# Substitutions in a minibinder against a Solimonas phosphohydrolase

The target is a phosphohydrolase from Solimonas.

Target sequence: MQPLLQHPLVDTLLQEHAGDLGEDMAAYRNHCLRVLNYYCWQRTPDEGELRHAIVALVFHDIGIWTDGTWDYLDPSARRMRDWLAANAPELDAELIEAMIQQHHKIRSWQGAHREAVEAFRRADWIDVLLGLAGYGVPKDFRRAVMAALPDAGFHLRLVQLSGKRLLTRPWSPMPMMRW

Starting binder sequence: SRETLIELAKRLAPVIQRMFELMDAPEDDPEFKRTRDEFHEVLRELGALGLSNEQMKQIIAVFRAFGEAQ

In silico complex, binder last:
């Protein structure tokens, strides 16, 4: 499988948030596209499933920038729901919200839309953890994806935000993680 | 110190790997609970060091090296 390096819907949605993303645009775009590659490796989505996954991808972390919070799951889901209502009310909002709300769950998701939500969760963890969990996605594919879609400071940003949170709220360091 | 940072990062990476190996364990599994507790303990110790950007890059490099060993 050759890495996907772009998608018009990803770029359209990210451009709508360019003001909020600012200097982090390249980092977040590349992260989203890396995760999309790992999702597509696992699922082989048709056009409809792909559209749902891309909407979930663009919004899944967006609250970090749009709302300035490490507690970004609920703000991200709210912005996704607002966008769907205005632009694509025919899409399955429950599926997309589950993808967003559960993407940092540690134990496997056993709820609605299990297979797609799990594939999305695994795909995000592969990227966030720098391959500490590979979930069967081959190393050579993961290397090709990272080479084509460089980090651009994404992981440094995540560590910076984690560190800031540890200093200010040590009792709640990773509020997006669900056990 | 730098040695303390690298030791904590090297301790954290396999704790994370173990957490995800246990992703299908029951919520009350004793090993899952111990691993979760160790994850939080190492995070607390890392936070107490007050990390610079260079130190944060060192943590990322440790994680990348562990990921390549997979």
């Amino acid at each position: 499988m050759q890495p996907l390096l772009q998608h018009p819907l990803v770029d359209t949605l990210l451009q709508e948030h360019a003001g909020d993303l600012g200097e982090d645009m390249a980092a977040y775009r590349n992260h989203c596209l890396r995760v999309l590659n790992y999702y597509c490796w696992q699922r082989t989505p048709d056009e409809g499933e792909l559209r749902h996954a891309i909407v979930a991808l663009v919004f899944h972390d967006i609250g970090i920038w749009t709302d300035g919070t490490w507690d970004y799951l609920d703000p991200s889901a709210r912005r996704m729901r607002d966008w769907l209502a205005a632009n694509a009310p025919e899409l399955d909002a429950e599926l997309i919200e589950a993808m967003i709300q559960q993407h940092h769950k540690i134990r496997s998701w056993q709820g609605a839309h299990r297979e797609a939500v799990e594939a999305f969760r695994r795909a995000d963890w592969i990227d966030v953890l720098l391959g500490l969990a590979g979930y069967g996605v081959p190393k050579d594919f993961r290397r090709a994806v990272m080479a084509a879609l460089p980090d651009a400071g994404f992981h440094l940003r995540l560590v910076q935000l984690s560190g800031k949170r540890l200093l200010t709220r040590p009792w709640s360091p990773m509020p997006m993680m669900r056990w | 110190s730098r040695e303390t940072l690298i030791e904590l990062a090297k301790r954290l990476a396999p704790v994370i790997q173990r957490m995800f190996e246990l992703m299908d364990a029951p919520e009350d599994d004793p090993e899952f609970k111990r691993t979760r507790d160790e994850f939080h303990e190492v995070l607390r110790e890392l936070g107490a060091l007050g990390l610079s950007n260079e130190q944060m890059k060192q943590i990322i490099a440790v994680f990348r090296a562990f990921g390549e060993a997979q």

All structures and outcomes here are computed, with each effect judged by a prediction model's score for the interface and nothing measured in a lab.

## 1. M23L/E27A

What happens when binder loop residues M23 and E27 become leucine and alanine?

Result: The variant ranks worse than the starting design, which remains the baseline. A27 cannot form E27's salt bridge with target R107. L23 still touches target Y135, but its backbone hydrogen bond moves from target S108 to R107. Either change could be responsible.

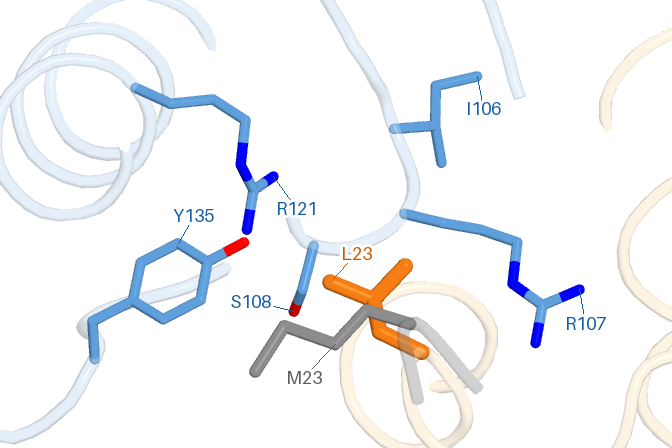
M23L near target I106, R107, S108 and Y135, with the old side chain gray, the new one orange and target residues blue. In every panel, a dashed line is a polar contact in that particular model; the text follows the consensus of the predictions, so the two can differ.

## 2. F20Y/F32A

How does the binder fare with tyrosine at position 20 in helix 1 and alanine at 32 in helix 2?

Result: It is predicted to bind far worse. Y20 retains target W125 and L129 but loses I106 and A133, while A32 gives up target I106, R107 and W179. Tyrosine's hydroxyl may suit this hydrophobic patch poorly, though its effect is not isolated.

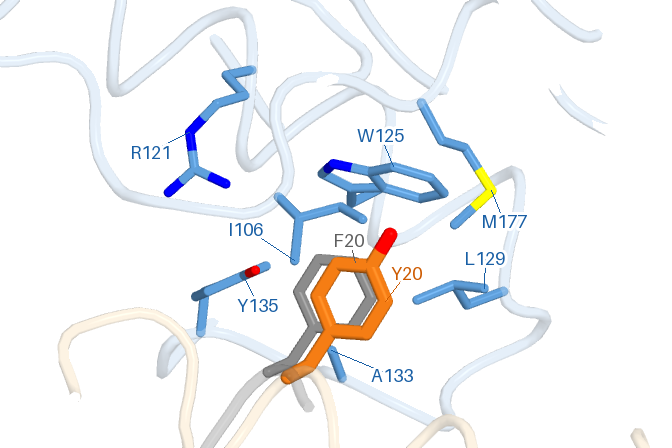
F20Y among target I106, W125, L129 and A133.

## 3. F63L/Q70M

What comes of F63L in binder helix 3 together with Q70M at the chain's end?

Result: The ranking is about the same. Leucine takes over phenylalanine's hydrophobic contact with target L132. Position 70 keeps its hydrogen bond to target K139, which uses the binder's backbone.

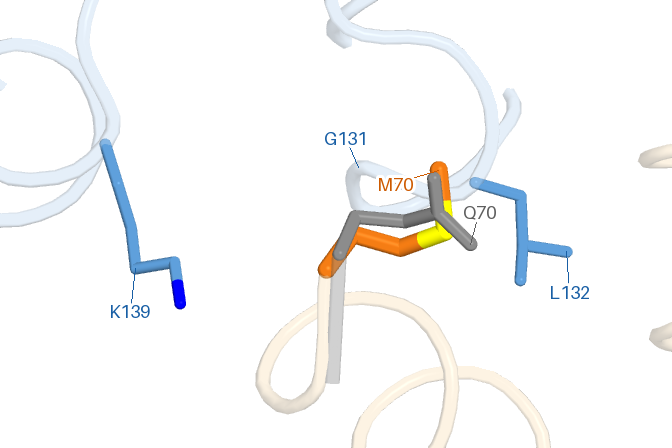
Q70M beside target G131, L132 and K139.

## 4. Q17K/M23I

How do lysine at binder position 17 in helix 1 and isoleucine at loop position 23 compare with the baseline?

Result: The predicted effect is negative. K17 only grazes target L132, against which glutamine rested. I23 contacts target I106, R107 and Y135 but lacks the backbone bond to S108, and binder E27 loses its salt bridge.

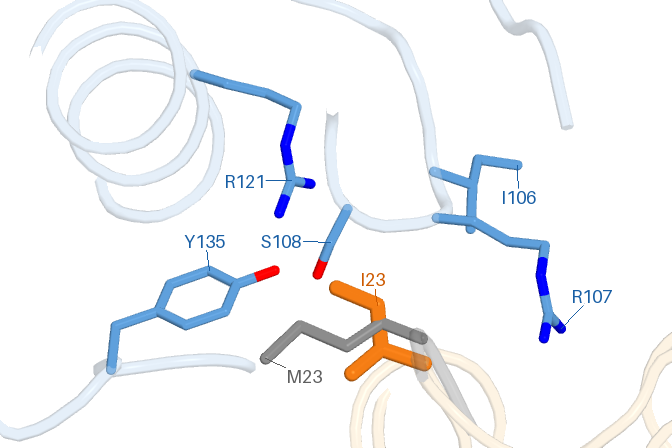
M23I near target I106, R107, S108 and Y135.

## 5. Q17D/L22V

What if binder helix 1 takes both Q17D and L22V?

Result: Predicted affinity is far lower. D17 almost loses target L132, and V22 drops a marginal contact with target R107. Binder M23 also loses its bond to target S108. A short, charged side chain is plausibly a poor neighbor for L132, although valine's low helix propensity could contribute.

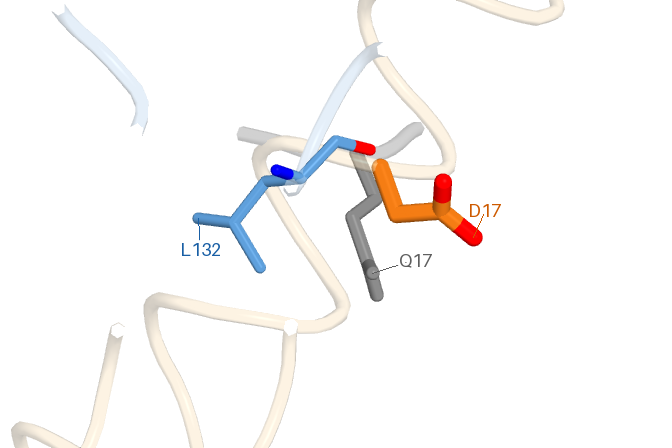
Q17D beside target L132.

## 6. M19I/L43W

What follows from pairing M19I in binder helix 1 with L43W in helix 2?

Result: This variant is inferior by the score. I19 holds target W179 but loses I106. The bulky W43 trades target P173 for S162, L166 and M174. These new contacts apparently fail to offset the losses, which include the binder loop's backbone bond to target S108 and salt bridge with R107.

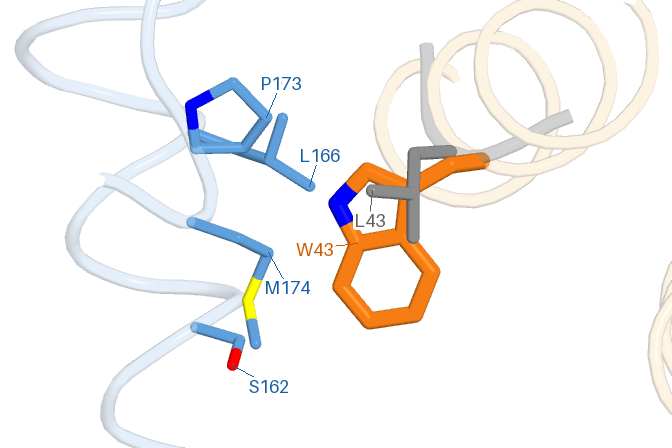
L43W among target S162, L166, P173 and M174.

## 7. A25G/L43A

How does the binder respond to smaller residues at loop position 25 and helix 2 position 43?

Result: It ranks worse. Alanine seems too short to replace leucine against target P173. G25 gains a backbone hydrogen bond to target R107, but binder E27's salt bridge to that arginine disappears, as does binder M23's bond to target S108.

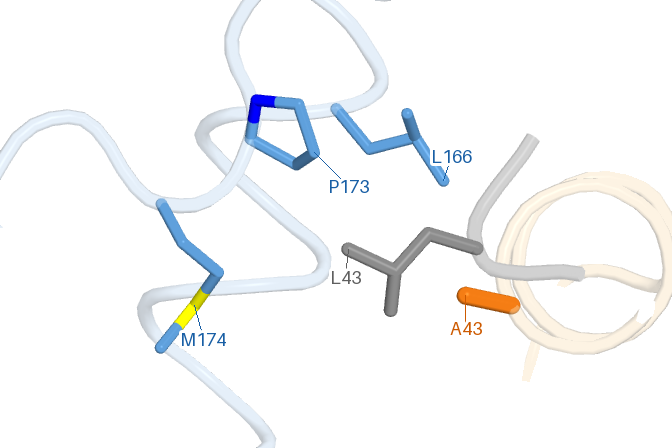
L43A near target L166, P173 and M174.

## 8. F32N/Q70F

What is the effect of asparagine at binder position 32 and phenylalanine at 70?

Result: Predicted affinity is essentially unchanged. N32 leaves target I106, R107 and W179, while F70 exchanges a backbone bond to target K139 for contact with L132. Binder F32 may be dispensable, or the new contact may compensate for its loss.

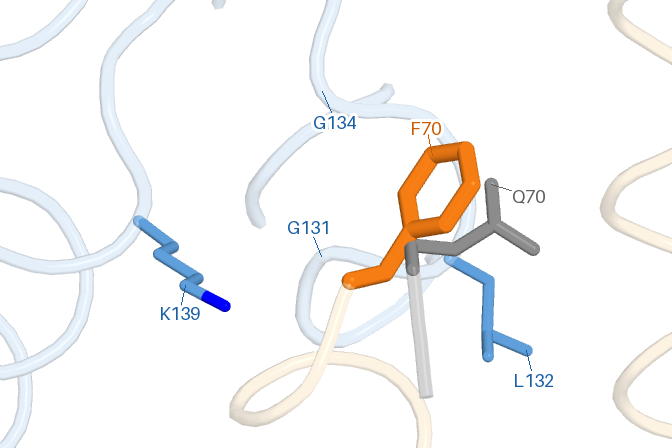
Q70F beside target L132 and K139.

## 9. Q17I/E27P

Where does the binder rank with isoleucine at 17 in helix 1 and proline at 27 in the loop?

Result: It ranks better, and Q17I/E27P becomes the baseline. I17 lies against target L132 as glutamine did, and P27 stays against target R107 without the salt bridge. No new contact explains the gain. Isoleucine may match the nonpolar L132 better, or proline may steady the loop.

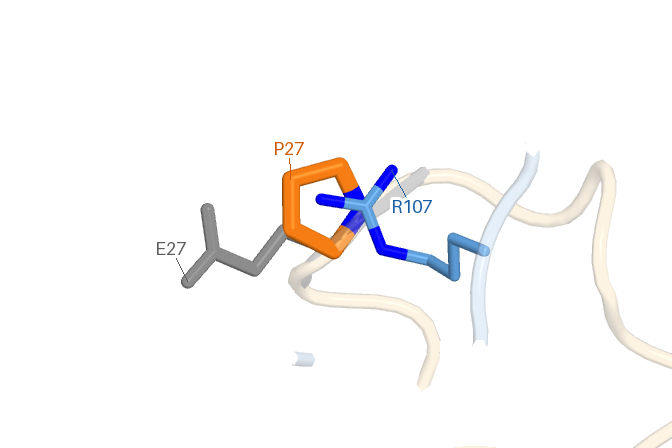
E27P beside target R107.

## 10. M23L/L43Y

What do leucine at binder position 23 and tyrosine at 43 do to this baseline?

Result: The variant is predicted to bind worse. L23 shifts from target S108 and Y135 to I106 and R107, and Y43 from target P173 to L166. Binder M19 and F20 both lose target I106, suggesting that the disturbance reaches helix 1.

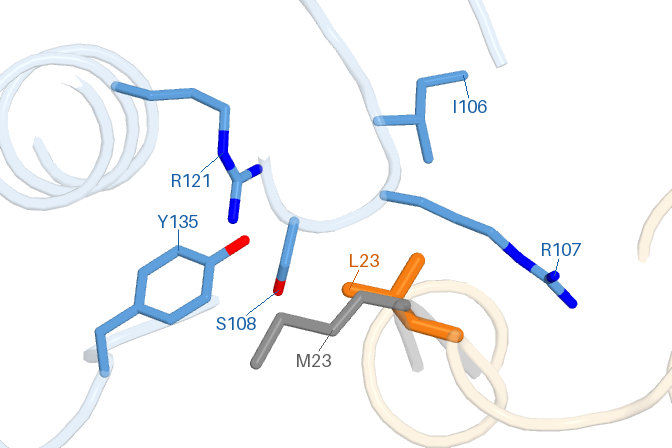
M23L near target I106, R107, S108 and Y135.

## 11. A13M/L43R

How does A13M in binder helix 1 combine with L43R in helix 2?

Result: The predicted effect is strongly negative. M13 still meets target L132, and R43 keeps target P173 while hydrogen bonding to the backbone of W171. However, binder I16, F20 and P27 lose target L132, A133 and R107, respectively. The longer side chains may unseat the binder.

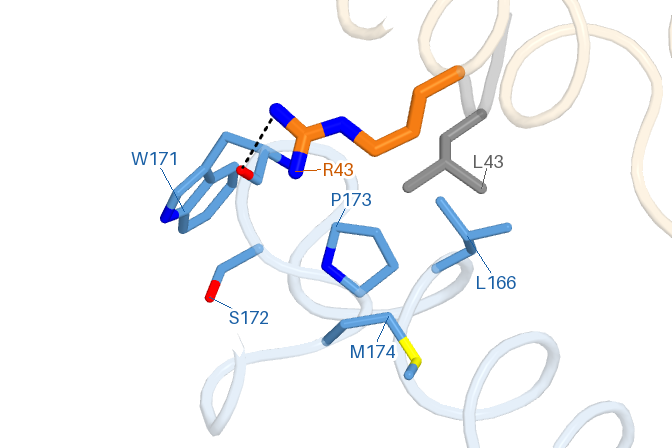
L43R among target L166, W171 and P173.

## 12. R36K/R44M

What if two arginines in binder helix 2 become lysine and methionine?

Result: The variant is about level with the baseline. K36 rests on target W179 as arginine did, probably because both have long aliphatic stems. M44 adds a contact with target P170, to no evident benefit.

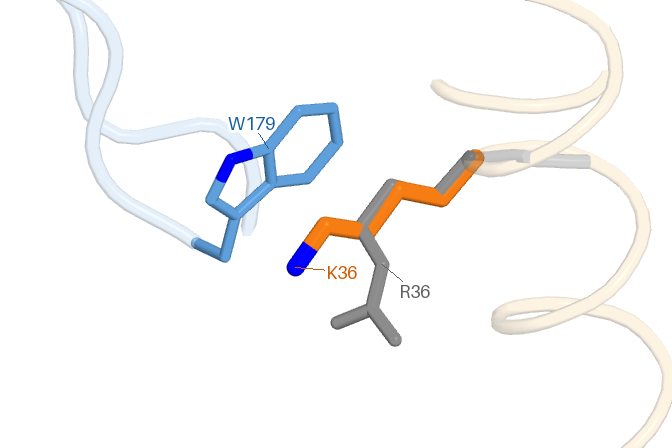
R36K beside target W179.

## 13. M23L/G47I

How does the binder's M23L substitution fare alongside G47I in helix 2?

Result: The predicted effect is roughly neutral. L23 again gives up target S108 and Y135, now contacting I106, R107 and W179. I47 settles against target L166, which glycine hardly reached. Since the other M23L variants rank worse, this added packing may offset a cost in the loop.

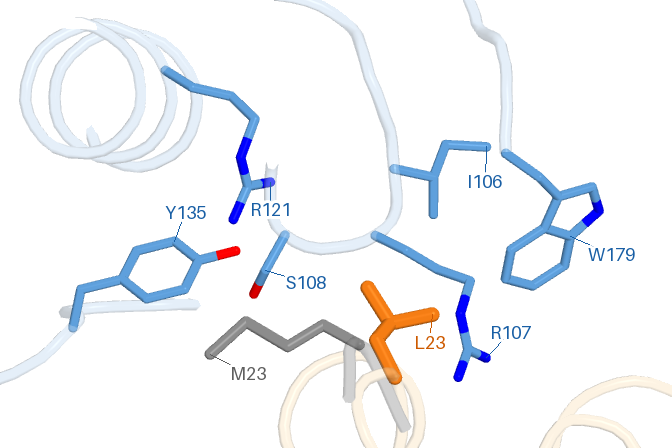
M23L near target I106, R107, S108, Y135 and W179.

## 14. M23E/E45K

What happens with glutamate at binder loop position 23 and lysine at 45 in helix 2?

Result: The variant is superior by the score, and both substitutions join the baseline. E23 preserves methionine's backbone bond to target S108 and its packing against Y135. It adds a salt bridge with target R121 and a hydrogen bond to Y135, despite the like charge of target E118 nearby. Position 45 has no lasting target contact before or after, so E23 is the likelier cause, though it is not tested alone.

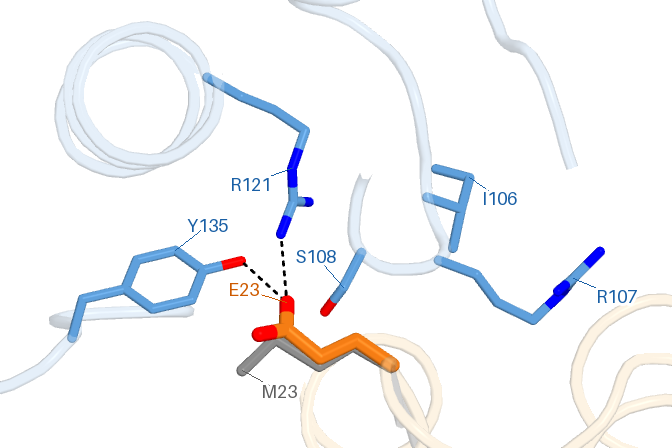
M23E among target S108, R121 and Y135.

## 15. E23A/I60F

What comes of alanine at binder position 23 with phenylalanine at 60 in helix 3?

Result: Predicted affinity is lower. A23 has no carboxylate for target R121 and Y135, and its backbone bond switches from target S108 to R107. F60 keeps target H155 and L156 but swaps V159 for L130. The lost polar bonds offer a plausible explanation, and the larger ring may also matter.

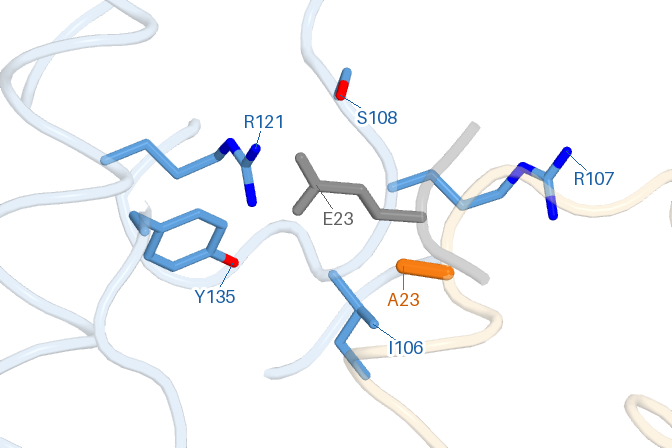
E23A near target R107, S108, R121 and Y135.

## 16. I60L/F66M

How do two hydrophobic exchanges in binder helix 3, I60L and F66M, affect the design?

Result: The ranking hardly moves. L60 covers target H155, L156 and V159 just as isoleucine does, and position 66 only brushes target L132 with either side chain.

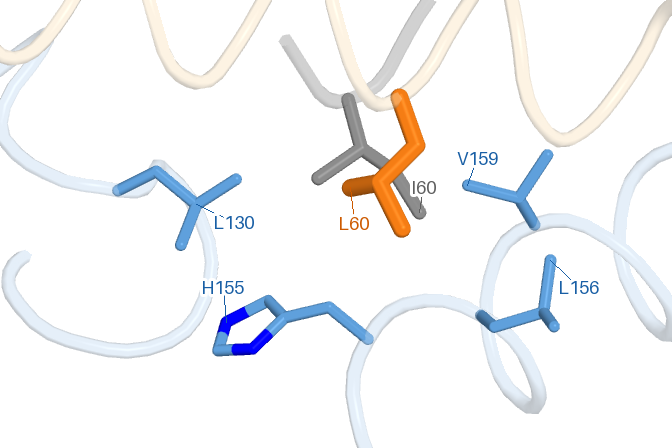
I60L among target H155, L156 and V159.

## 17. F20K/E23D

What if binder F20 becomes lysine and E23 becomes aspartate?

Result: The variant ranks far worse. D23 keeps glutamate's bonds to target S108, R121 and Y135, so suspicion falls on K20. Lysine hydrogen bonds to target Y135 and the backbone of I106, but brings a positive charge near R121 and into the hydrophobic patch of W125, L129 and A133. Repulsion and the cost of burying that charge probably outweigh the new bonds.

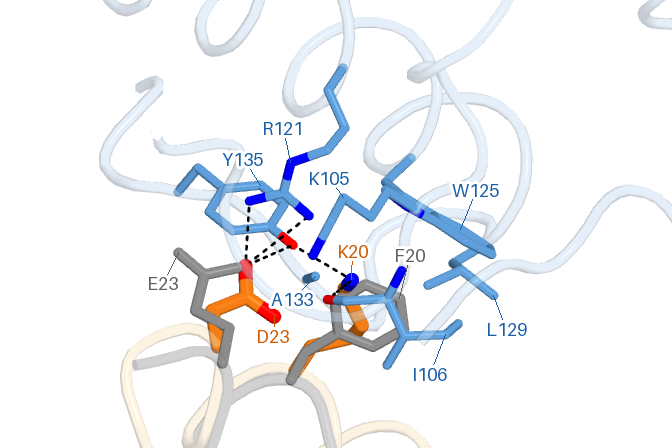
F20K/E23D among target I106, R121, W125, L129, A133 and Y135.

## What does this target want from a binder?

The best design carries Q17I/M23E/E27P/E45K. It ranks far better than the start, and its interface is predicted with confidence.

Final binder sequence: SRETLIELAKRLAPVIIRMFELEDAPPDDPEFKRTRDEFHEVLRKLGALGLSNEQMKQIIAVFRAFGEAQ

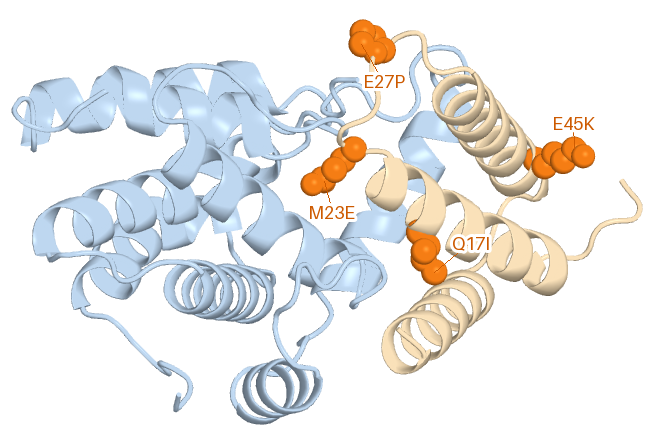
The final complex, with the target pale blue, the binder pale orange and side chains that differ from the start as orange spheres.

Because substitutions come in pairs, preferences at single positions are inferences. The predictions favor a nonpolar face on binder helix 1, with F20 against target I106, W125, L129 and A133, and binder A13, I16 and I17 around target L132. In the binder loop they favor glutamate at 23, bonded to target S108, R121 and Y135, and proline at 27 against target R107.

On binder helix 2, leucine appears to suit position 43, beside target L166 and P173, and either arginine or lysine at 36 serves against target W179. On helix 3, isoleucine or leucine at 60 fits target H155, L156 and V159. Binder R64 and E68 form salt bridges with target D151 and R143, though their importance is untested.

The predictions argue against charge at binder position 17, tyrosine or lysine at 20, and alanine, arginine or large aromatics at 43. Variants that lose the backbone bond to target S108 also usually rank worse, even when they gain contacts elsewhere.